Student: The target is a bacterial YlxR domain-containing protein: MNKQKGKRVRHIPQRTCVGCRQINDKRELVRVVRTPEGVQIDRTGKLAGRGAYLHALRSCWIKGLKGALANALKTQLSSQDQALLESFLAELPEESELEETS

The starting nanobody, numbered sequentially along its chain, is: DVQLVESGGGLVQAGGSLRLSCAASGFTVSEATMYWGRQAPGKGREWVSFILKVLGYIAYASSVKGRFTISRDNAKNTLYLQMNNLKPEDTALYYCAKGDGTGSKYTASWGQGTQVTVSS

Co-folded model of the target and the binder:
Amino acid sequence: MNKQKGKRVRHIPQRTCVGCRQINDKRELVRVVRTPEGVQIDRTGKLAGRGAYLHALRSCWIKGLKGALANALKTQLSSQDQALLESFLAELPEESELEETS
Amino acid sequence: DVQLVESGGGLVQAGGSLRLSCAASGFTVSEATMYWGRQAPGKGREWVSFILKVLGYIAYASSVKGRFTISRDNAKNTLYLQMNNLKPEDTALYYCAKGDGTGSKYTASWGQGTQVTVSS
């Protein structure tokens, strides 16, 4: 009911990265979901289940795999869960930008 | 014999669009982690977008999110970057790169780049 006429501000949902604890637009974060089949990386944002969020950055995923992700999902990571998450971590850049080389 | 050839750059007015292509040979684009990066004058190279081999997961730098779209065409073995609503700060030499599975930019294979210049 209280929409303002003529001045529209679009608010994008925010989420906390469980690795670095920074708050970001959820579209900048990777959602990881607890499902009955195990932990999955949610590419669409539509998987049902308890979710946790991490930047697509190696440093955040290292912290996530050290316990922050398991705590946020309220579960233990199986060996299969660990393998999936580590394969994803392996491909992530250290930072979100390429460092100057010249 | 990995080769990456970027094309599609040029001069465009602010608000305009360009589609960059990265023709790949020596490997299959759909089975690799692929990056788009850029380097503006007087600045370091920064990543713009990537598709990870794991799950085909796509990510974007916050500065381009909602304006740029990464995609690929398996039949043509080509990576694309659709750039919309271009701004002068998007002016840069744009590169594609193939990751080697380690996440390291130092061991990735880079193309020669294609220049994008956005006039105000």
């Amino acid at each position: 009911m209280n929409k303002q006429k003529g001045k529209r501000v679009r608010h994008i949902p925010q989420r906390t990265c469980v690795g670095c604890r920074q708050i970001n637009d959820k579209r900048e974060l990777v959602r990881v979901v607890r499902t009955p089949e195990g932990v999955q990386i949610d590419r669409t944002g539509k998987l049902a289940g308890r979710g946790a969020y991490l930047h697509a950055l190696r440093s955040c995923w290292i912290k996530g795999l050290k316990g922050a992700l398991a705590n946020a999902l309220k579960t233990q990571l199986s060996s299969q869960d660990q393998a999936l998450l580590e394969s994803f971590l392996a491909e992530l850049p250290e930072e979100s930008e390429l460092e100057e080389t010249s | 014999d990995v080769q990456l050839v970027e094309s599609g750059g040029g001069l465009v007015q602010a608000g305009g669009s360009l589609r960059l292509s990265c023709a790949a040979s020596g490997f299959t684009v759909s089975e690799a982690t692929m990056y788009w990066g850029r380097q503006a004058p007087g600045k370091g190279r920064e990543w713009v977008s990537f598709i990870l081999k794991v799950l085909g997961y796509i990510a974007y730098a916050s500065s381009v999110k909602g304006r740029f779209t990464i995609s690929r065409d398996n039949a043509k073995n080509t990576l694309y970057l659709q750039m919309n609503n271009l701004k002068p700060e998007d002016t840069a030499l744009y590169y594609c790169a193939k990751g080697d599975g380690t996440g390291s930019k130092y061991t990735a294979s880079w193309g020669q780049g294609t220049q994008v210049t956005v006039s105000s």

Tutor: Every structure and binding effect we discuss is predicted by computation, not measured.

Student: The first candidate gives the binder threonine in place of Ile58, alanine in place of Gly103 and tryptophan in place of Tyr106. How does it fare?

Tutor: Ile58, in CDR2, has no lasting target contact. In CDR3, Gly103 shares a backbone-to-backbone hydrogen bond with target Ala90, and Tyr106 grazes target Glu99. The candidate ranks worse, so the start remains our baseline. No reliable complex emerges, and the swaps cannot be judged separately.

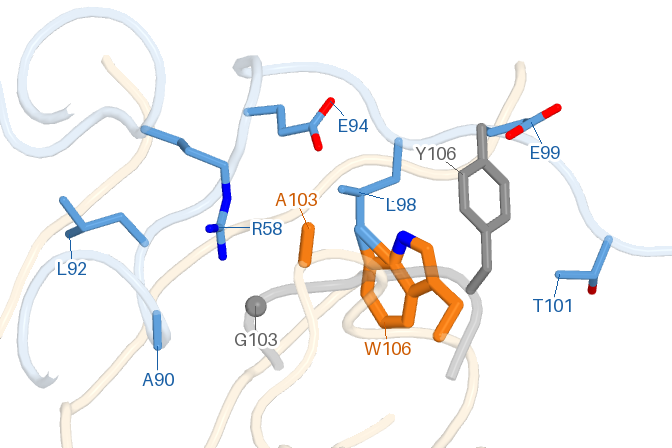
Tryptophan in place of Tyr106 and alanine in place of Gly103, with old side chains gray, new ones orange, and target residues including Ala90 and Glu99 blue. These views use one predicted model apiece and draw its polar contacts as dashes; the text counts only contacts that most of the models share.

Student: What about tyrosine in place of Leu55?

Tutor: This CDR2 leucine rests against target Ile41 and Arg43, with a backbone hydrogen bond to the latter. The swap is predicted to be harmful. The binder's placement becomes uncertain, perhaps because a rigid ring fits poorly where leucine sat.

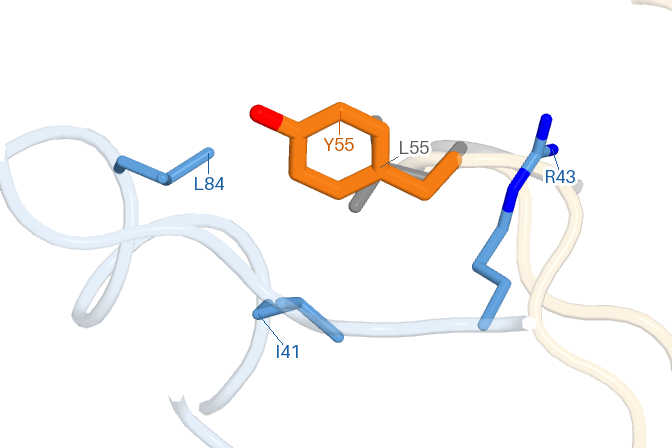
Tyrosine in place of Leu55, beside target Ile41, Arg43 and Leu84.

Student: And arginine in place of Val54?

Tutor: Val54, also in CDR2, nestles against target Ser87, Phe88 and Glu91 on a helix, and its backbone hydrogen-bonds to Glu91. Arginine underperforms in silico. It yields no dependable structure, but a long, charged chain probably suits this spot less than a compact, nonpolar one.

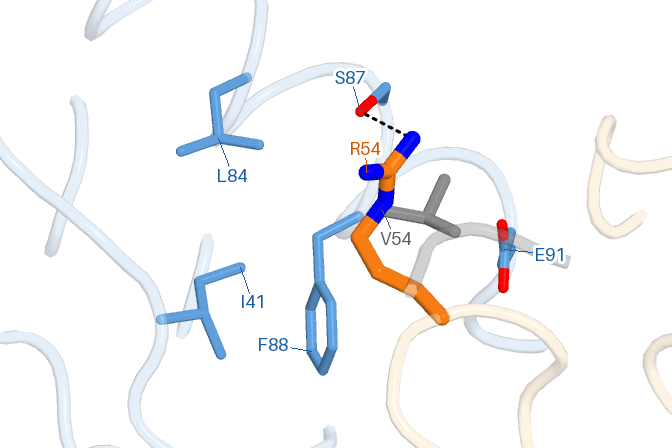
Arginine in place of Val54, near target Ser87, Phe88 and Glu91.

Student: Suppose the binder takes tyrosine in place of Lys53, aspartate in place of Thr102 and tyrosine in place of Gly103.

Tutor: The original residues make backbone hydrogen bonds to target Glu91, Arg58 and Ala90, respectively. This candidate ranks far worse and cannot be placed with confidence. Two added rings might obstruct the close approach those bonds need, though no single swap can be blamed.

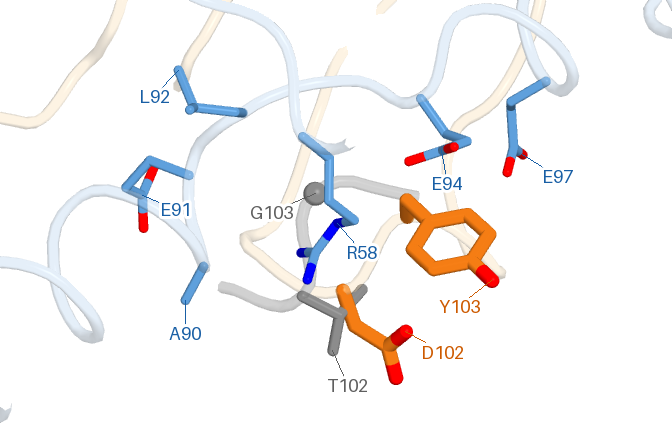
Tyrosine in place of Gly103 and aspartate in place of Thr102, near target Arg58, Ala90 and Glu91.

Student: How about histidine in place of Val54, phenylalanine in place of Tyr106 and serine in place of Thr107?

Tutor: Val54 sits on the target helix, Tyr106 brushes target Glu99, and Thr107 in CDR3 has no stable partner. Together the swaps underperform in silico, leaving the binding geometry unresolved. Histidine may crowd the helix, but its effect is not isolated.

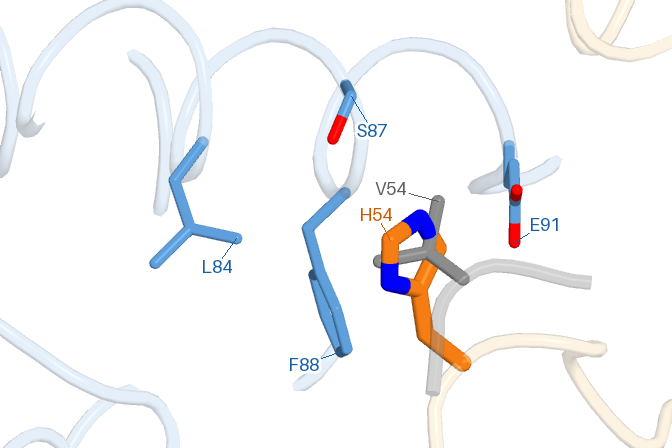
Histidine in place of Val54, with target Ser87, Phe88 and Glu91.

Student: What does asparagine in place of Gly56 do?

Tutor: Gly56 lies in CDR2 without consistently touching the target. Asparagine ranks better and joins the baseline. Its backbone hydrogen-bonds to target Arg43. Since asparagine is less flexible than glycine, it may help by steadying the loop.

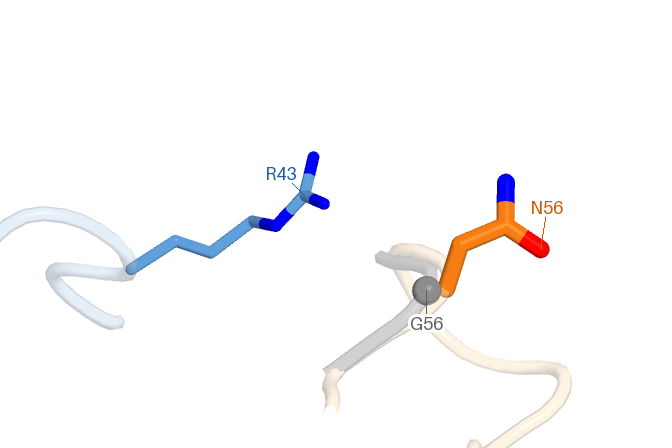
Asparagine in place of Gly56, beside target Arg43.

Student: And aspartate in place of Tyr57?

Tutor: That CDR2 tyrosine lies against target Val30 and Ile41, both on strands, as well as Arg43 and Phe88. The swap is predicted to be very harmful, with no trustworthy arrangement of the pair. A short, charged group is probably a poor cover for this largely hydrophobic patch, even with an arginine nearby.

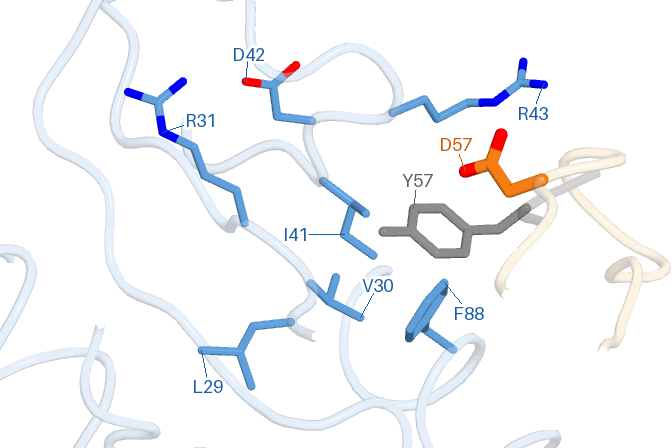
Aspartate in place of Tyr57, overlaid on the earlier design's pose among target Val30, Ile41, Arg43 and Phe88.

Student: What if it is glutamine in place of Tyr57?

Tutor: The same ring contacts are at stake, and this candidate also ranks far worse. Its position on the target is unclear. Glutamine is neutral, which suggests that losing the ring matters even when no charge is added.

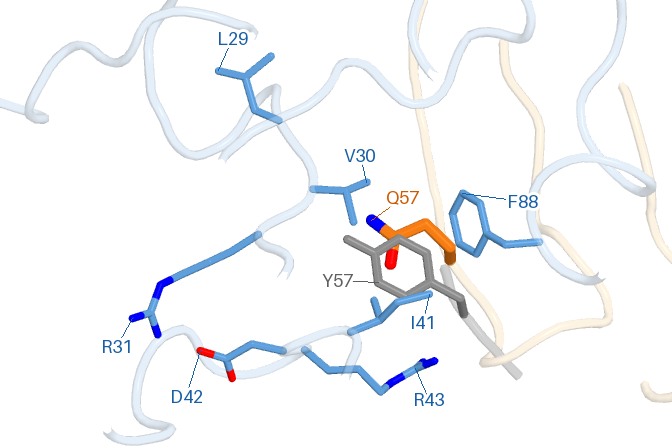
Glutamine in place of Tyr57, among target Val30, Ile41, Arg43 and Phe88.

Student: How does serine in place of Lys105 compare?

Tutor: In the baseline, this CDR3 lysine leans on target Glu97 and Leu98. Serine outperforms it in silico and is carried forward. It keeps only the contact with Glu97, so the contacts do not explain the gain.

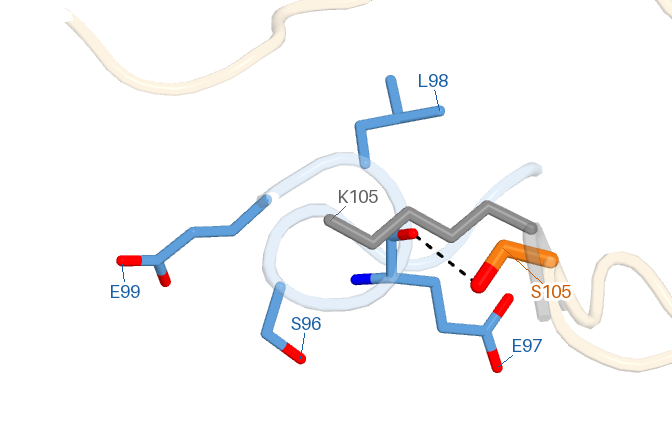
Serine in place of Lys105, near target Glu97 and Leu98.

Student: And serine in place of Thr33?

Tutor: Thr33, in CDR1, hydrogen-bonds to target Glu91. The swap is predicted to be harmless, ranking about the same, and the baseline keeps threonine. Serine makes the same bond, so threonine's extra methyl group seems to add little.

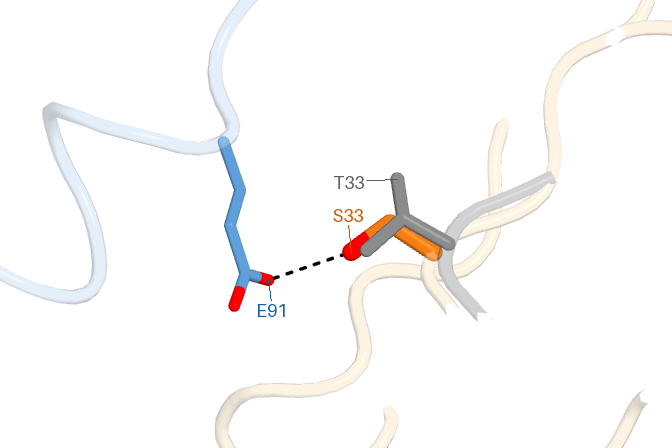
Serine in place of Thr33, beside target Glu91.

Student: What happens with leucine in place of Tyr57?

Tutor: Tyrosine spans target Val30, Ile41, Arg43 and Phe88. Leucine underperforms badly in silico. Yet it touches those same residues, and binder Phe50 gains a contact with target Ala56. Hydrophobicity alone appears insufficient: taken with aspartate and glutamine, this suggests the patch prefers tyrosine's reach and flat aromatic face.

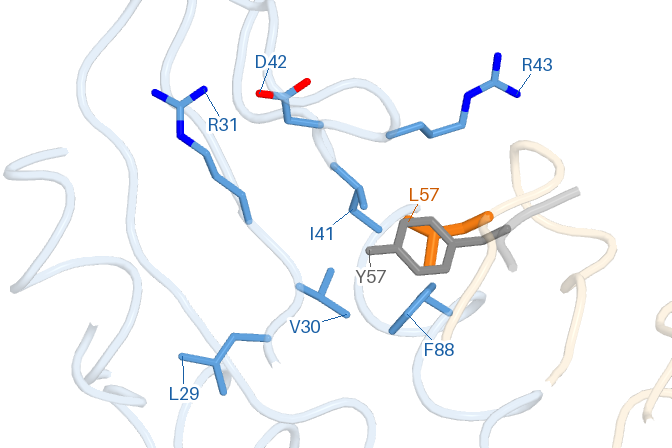
Leucine in place of Tyr57, among target Val30, Ile41, Arg43 and Phe88.

Student: How does arginine in place of Val54 fare on the present baseline?

Tutor: Valine still meets target Ser87, Phe88 and Glu91. This time arginine ranks far worse, again without a credible placement. The likely mismatch in size and polarity persists with binder Asn56 and Ser105 present.

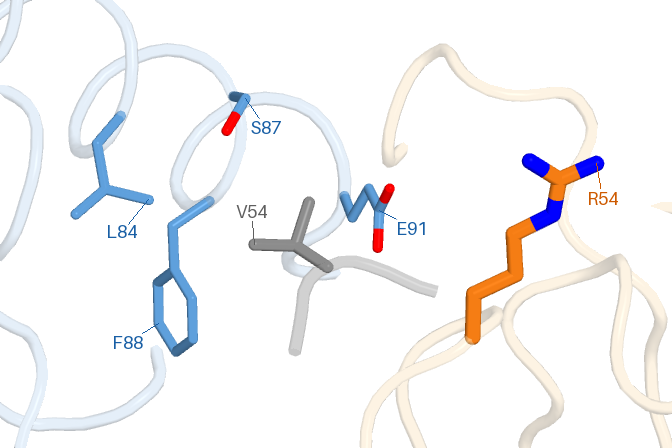
Arginine in place of Val54, superimposed on the earlier design's pose by target Ser87, Phe88 and Glu91.

Student: What about tyrosine in place of Thr33?

Tutor: Threonine supplies that hydrogen bond to target Glu91. Tyrosine is predicted to be strongly harmful, and no clear binding mode results. Since serine is tolerated and all three carry a hydroxyl, bulk is the likelier problem.

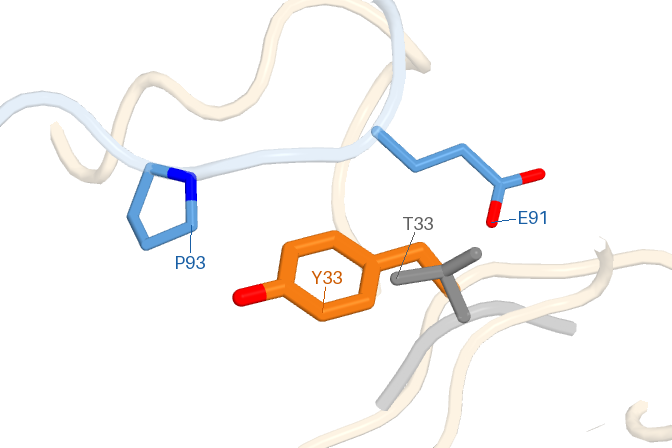
Tyrosine in place of Thr33, near target Glu91 and Pro93.

Student: Take leucine in place of Val54, proline in place of Asn56 and valine in place of Gly101. What follows?

Tutor: Val54 holds its usual helix contacts, Asn56 has no persistent contact in this baseline, and Gly101 in CDR3 skims target Ala90 and Glu91. The candidate ranks far worse. Leu54 keeps its backbone bond to target Glu91 but nestles only against Ser87 and Phe88. Pro56 makes a backbone hydrogen bond to target Arg43, and Val101 presses on target Ala90 and Glu91. The binder shifts, losing the bonds from Thr102 to target Arg58 and from Gly103 to target Ala90. Added bulk may displace CDR3, though the responsible swap is unknown.

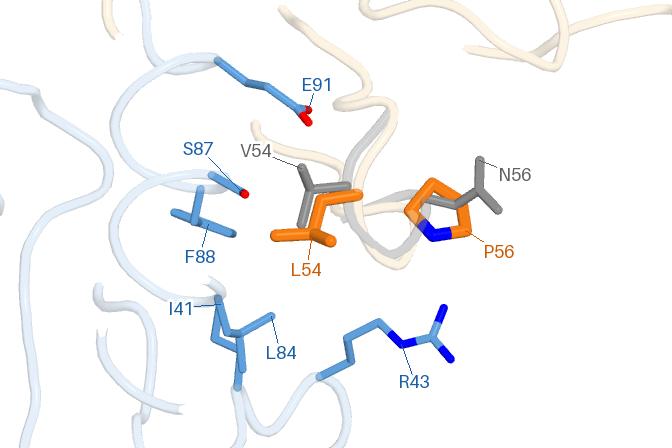
Leucine in place of Val54 and proline in place of Asn56, with target Arg43, Ser87, Phe88 and Glu91.

Student: And lysine in place of Gly103?

Tutor: Glycine's backbone bonds to that of target Ala90. Lysine is predicted to be helpful and enters the baseline. Its backbone bonds to target Arg58 instead, while its side chain lies against target Glu86 and forms a salt bridge with it. Binder Phe50, Lys53 and Tyr106 also gain packing against target Ala56, Glu91 and Arg58, respectively. This wider engagement may explain the improvement, and glycine is evidently dispensable here.

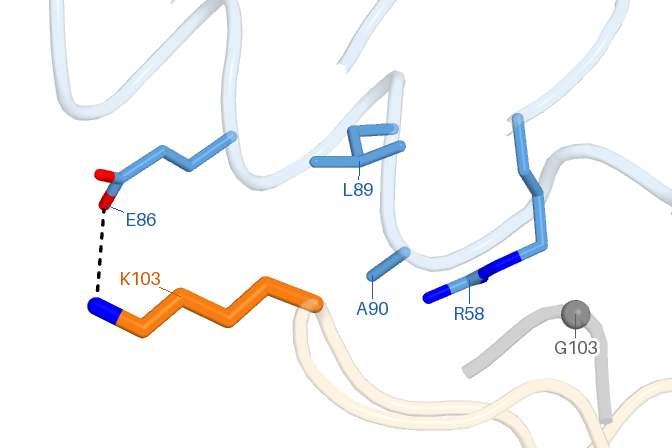
Lysine in place of Gly103, with the old binder laid onto the new pose near target Arg58, Glu86 and Ala90.

Student: What of alanine in place of Thr33, valine in place of Lys103 and lysine in place of Ser105?

Tutor: Thr33 touches and hydrogen-bonds to target Glu91, Lys103 engages target Arg58 and Glu86, and Ser105 now only grazes that arginine. The combination outperforms the baseline in silico and replaces it. Ala33 touches Glu91 without the hydrogen bond, Val103 keeps the backbone bond and Glu86 contact without the salt bridge, and Lys105 scarcely reaches Arg58. Binder Tyr35, Lys53 and Tyr106 lose packing against target Pro93, Glu91 and Glu99, respectively. Neither lost polar interaction seems essential, but the contacts leave the gain unexplained, and no one swap earns the credit.

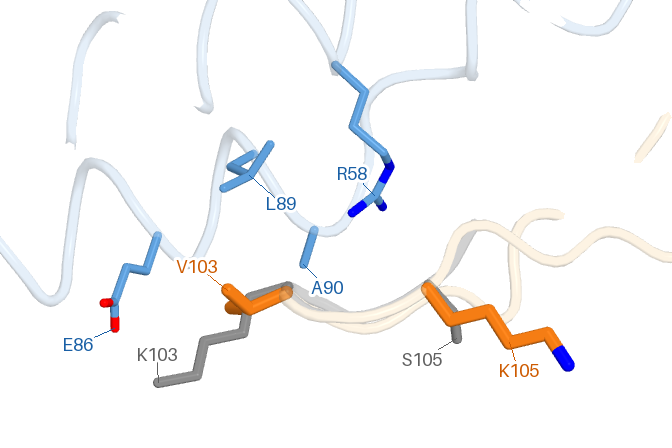
Valine in place of Lys103 and lysine in place of Ser105, near target Arg58 and Glu86.

Student: How about tyrosine in place of Leu52?

Tutor: This CDR2 leucine fits against target Phe88 and Glu91. Tyrosine underperforms by a wide margin in silico and is not kept. No convincing complex is predicted, possibly because the larger ring lacks room against the helix.

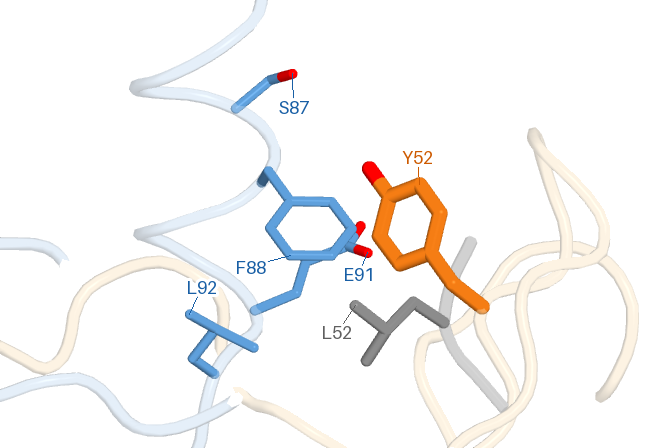
Tyrosine in place of Leu52, overlaid on the earlier design's pose beside target Phe88 and Glu91.

Student: Which design is best overall?

Tutor: The one with alanine in place of Thr33, asparagine in place of Gly56 and valine in place of Gly103, with position 105 back to its original lysine. It ranks far better than the start, and its interface is predicted with confidence.

Its sequence is: DVQLVESGGGLVQAGGSLRLSCAASGFTVSEAAMYWGRQAPGKGREWVSFILKVLNYIAYASSVKGRFTISRDNAKNTLYLQMNNLKPEDTALYYCAKGDGTVSKYTASWGQGTQVTVSS

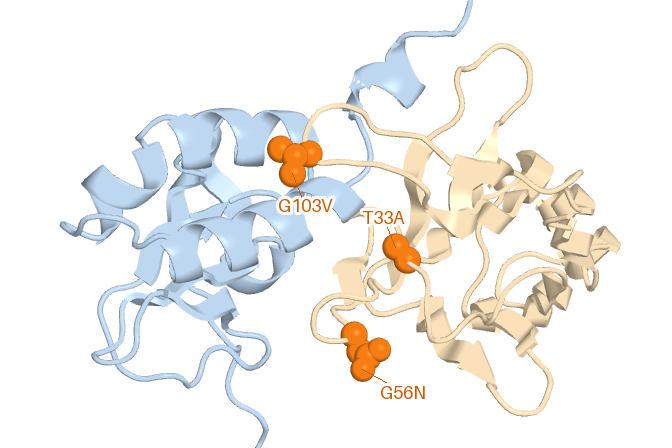
The whole final complex, with the target pale blue, the binder pale orange and side chains that differ from the start as orange spheres.

Student: So what does this target want from a binder?

Tutor: The predictions favor a closely fitted, mostly hydrophobic CDR2: Leu52 and compact Val54 against the target helix around Phe88, Leu55 against target Ile41 and Arg43, and aromatic Tyr57 across the patch that includes target Val30. Backbone hydrogen bonds to target Glu91 and Arg43 accompany this packing. Binder Trp47 and Phe50 meet target Pro93, while Tyr35 and Lys65 bond to the target backbone, though no swap tests these four.

Around that core, they favor a small residue at binder position 33 and asparagine over glycine at 56, even without a lasting contact. In CDR3, the backbones of 102 and 103 bond to target Arg58, lysine or valine at 103 reaches target Glu86, and Tyr106 covers the target loop from Leu92 to Glu94. They disfavor tyrosine at binder positions 33, 52 and 55, arginine and possibly other larger residues at 54, and trading the ring at 57 for a smaller side chain, whether charged, polar or aliphatic.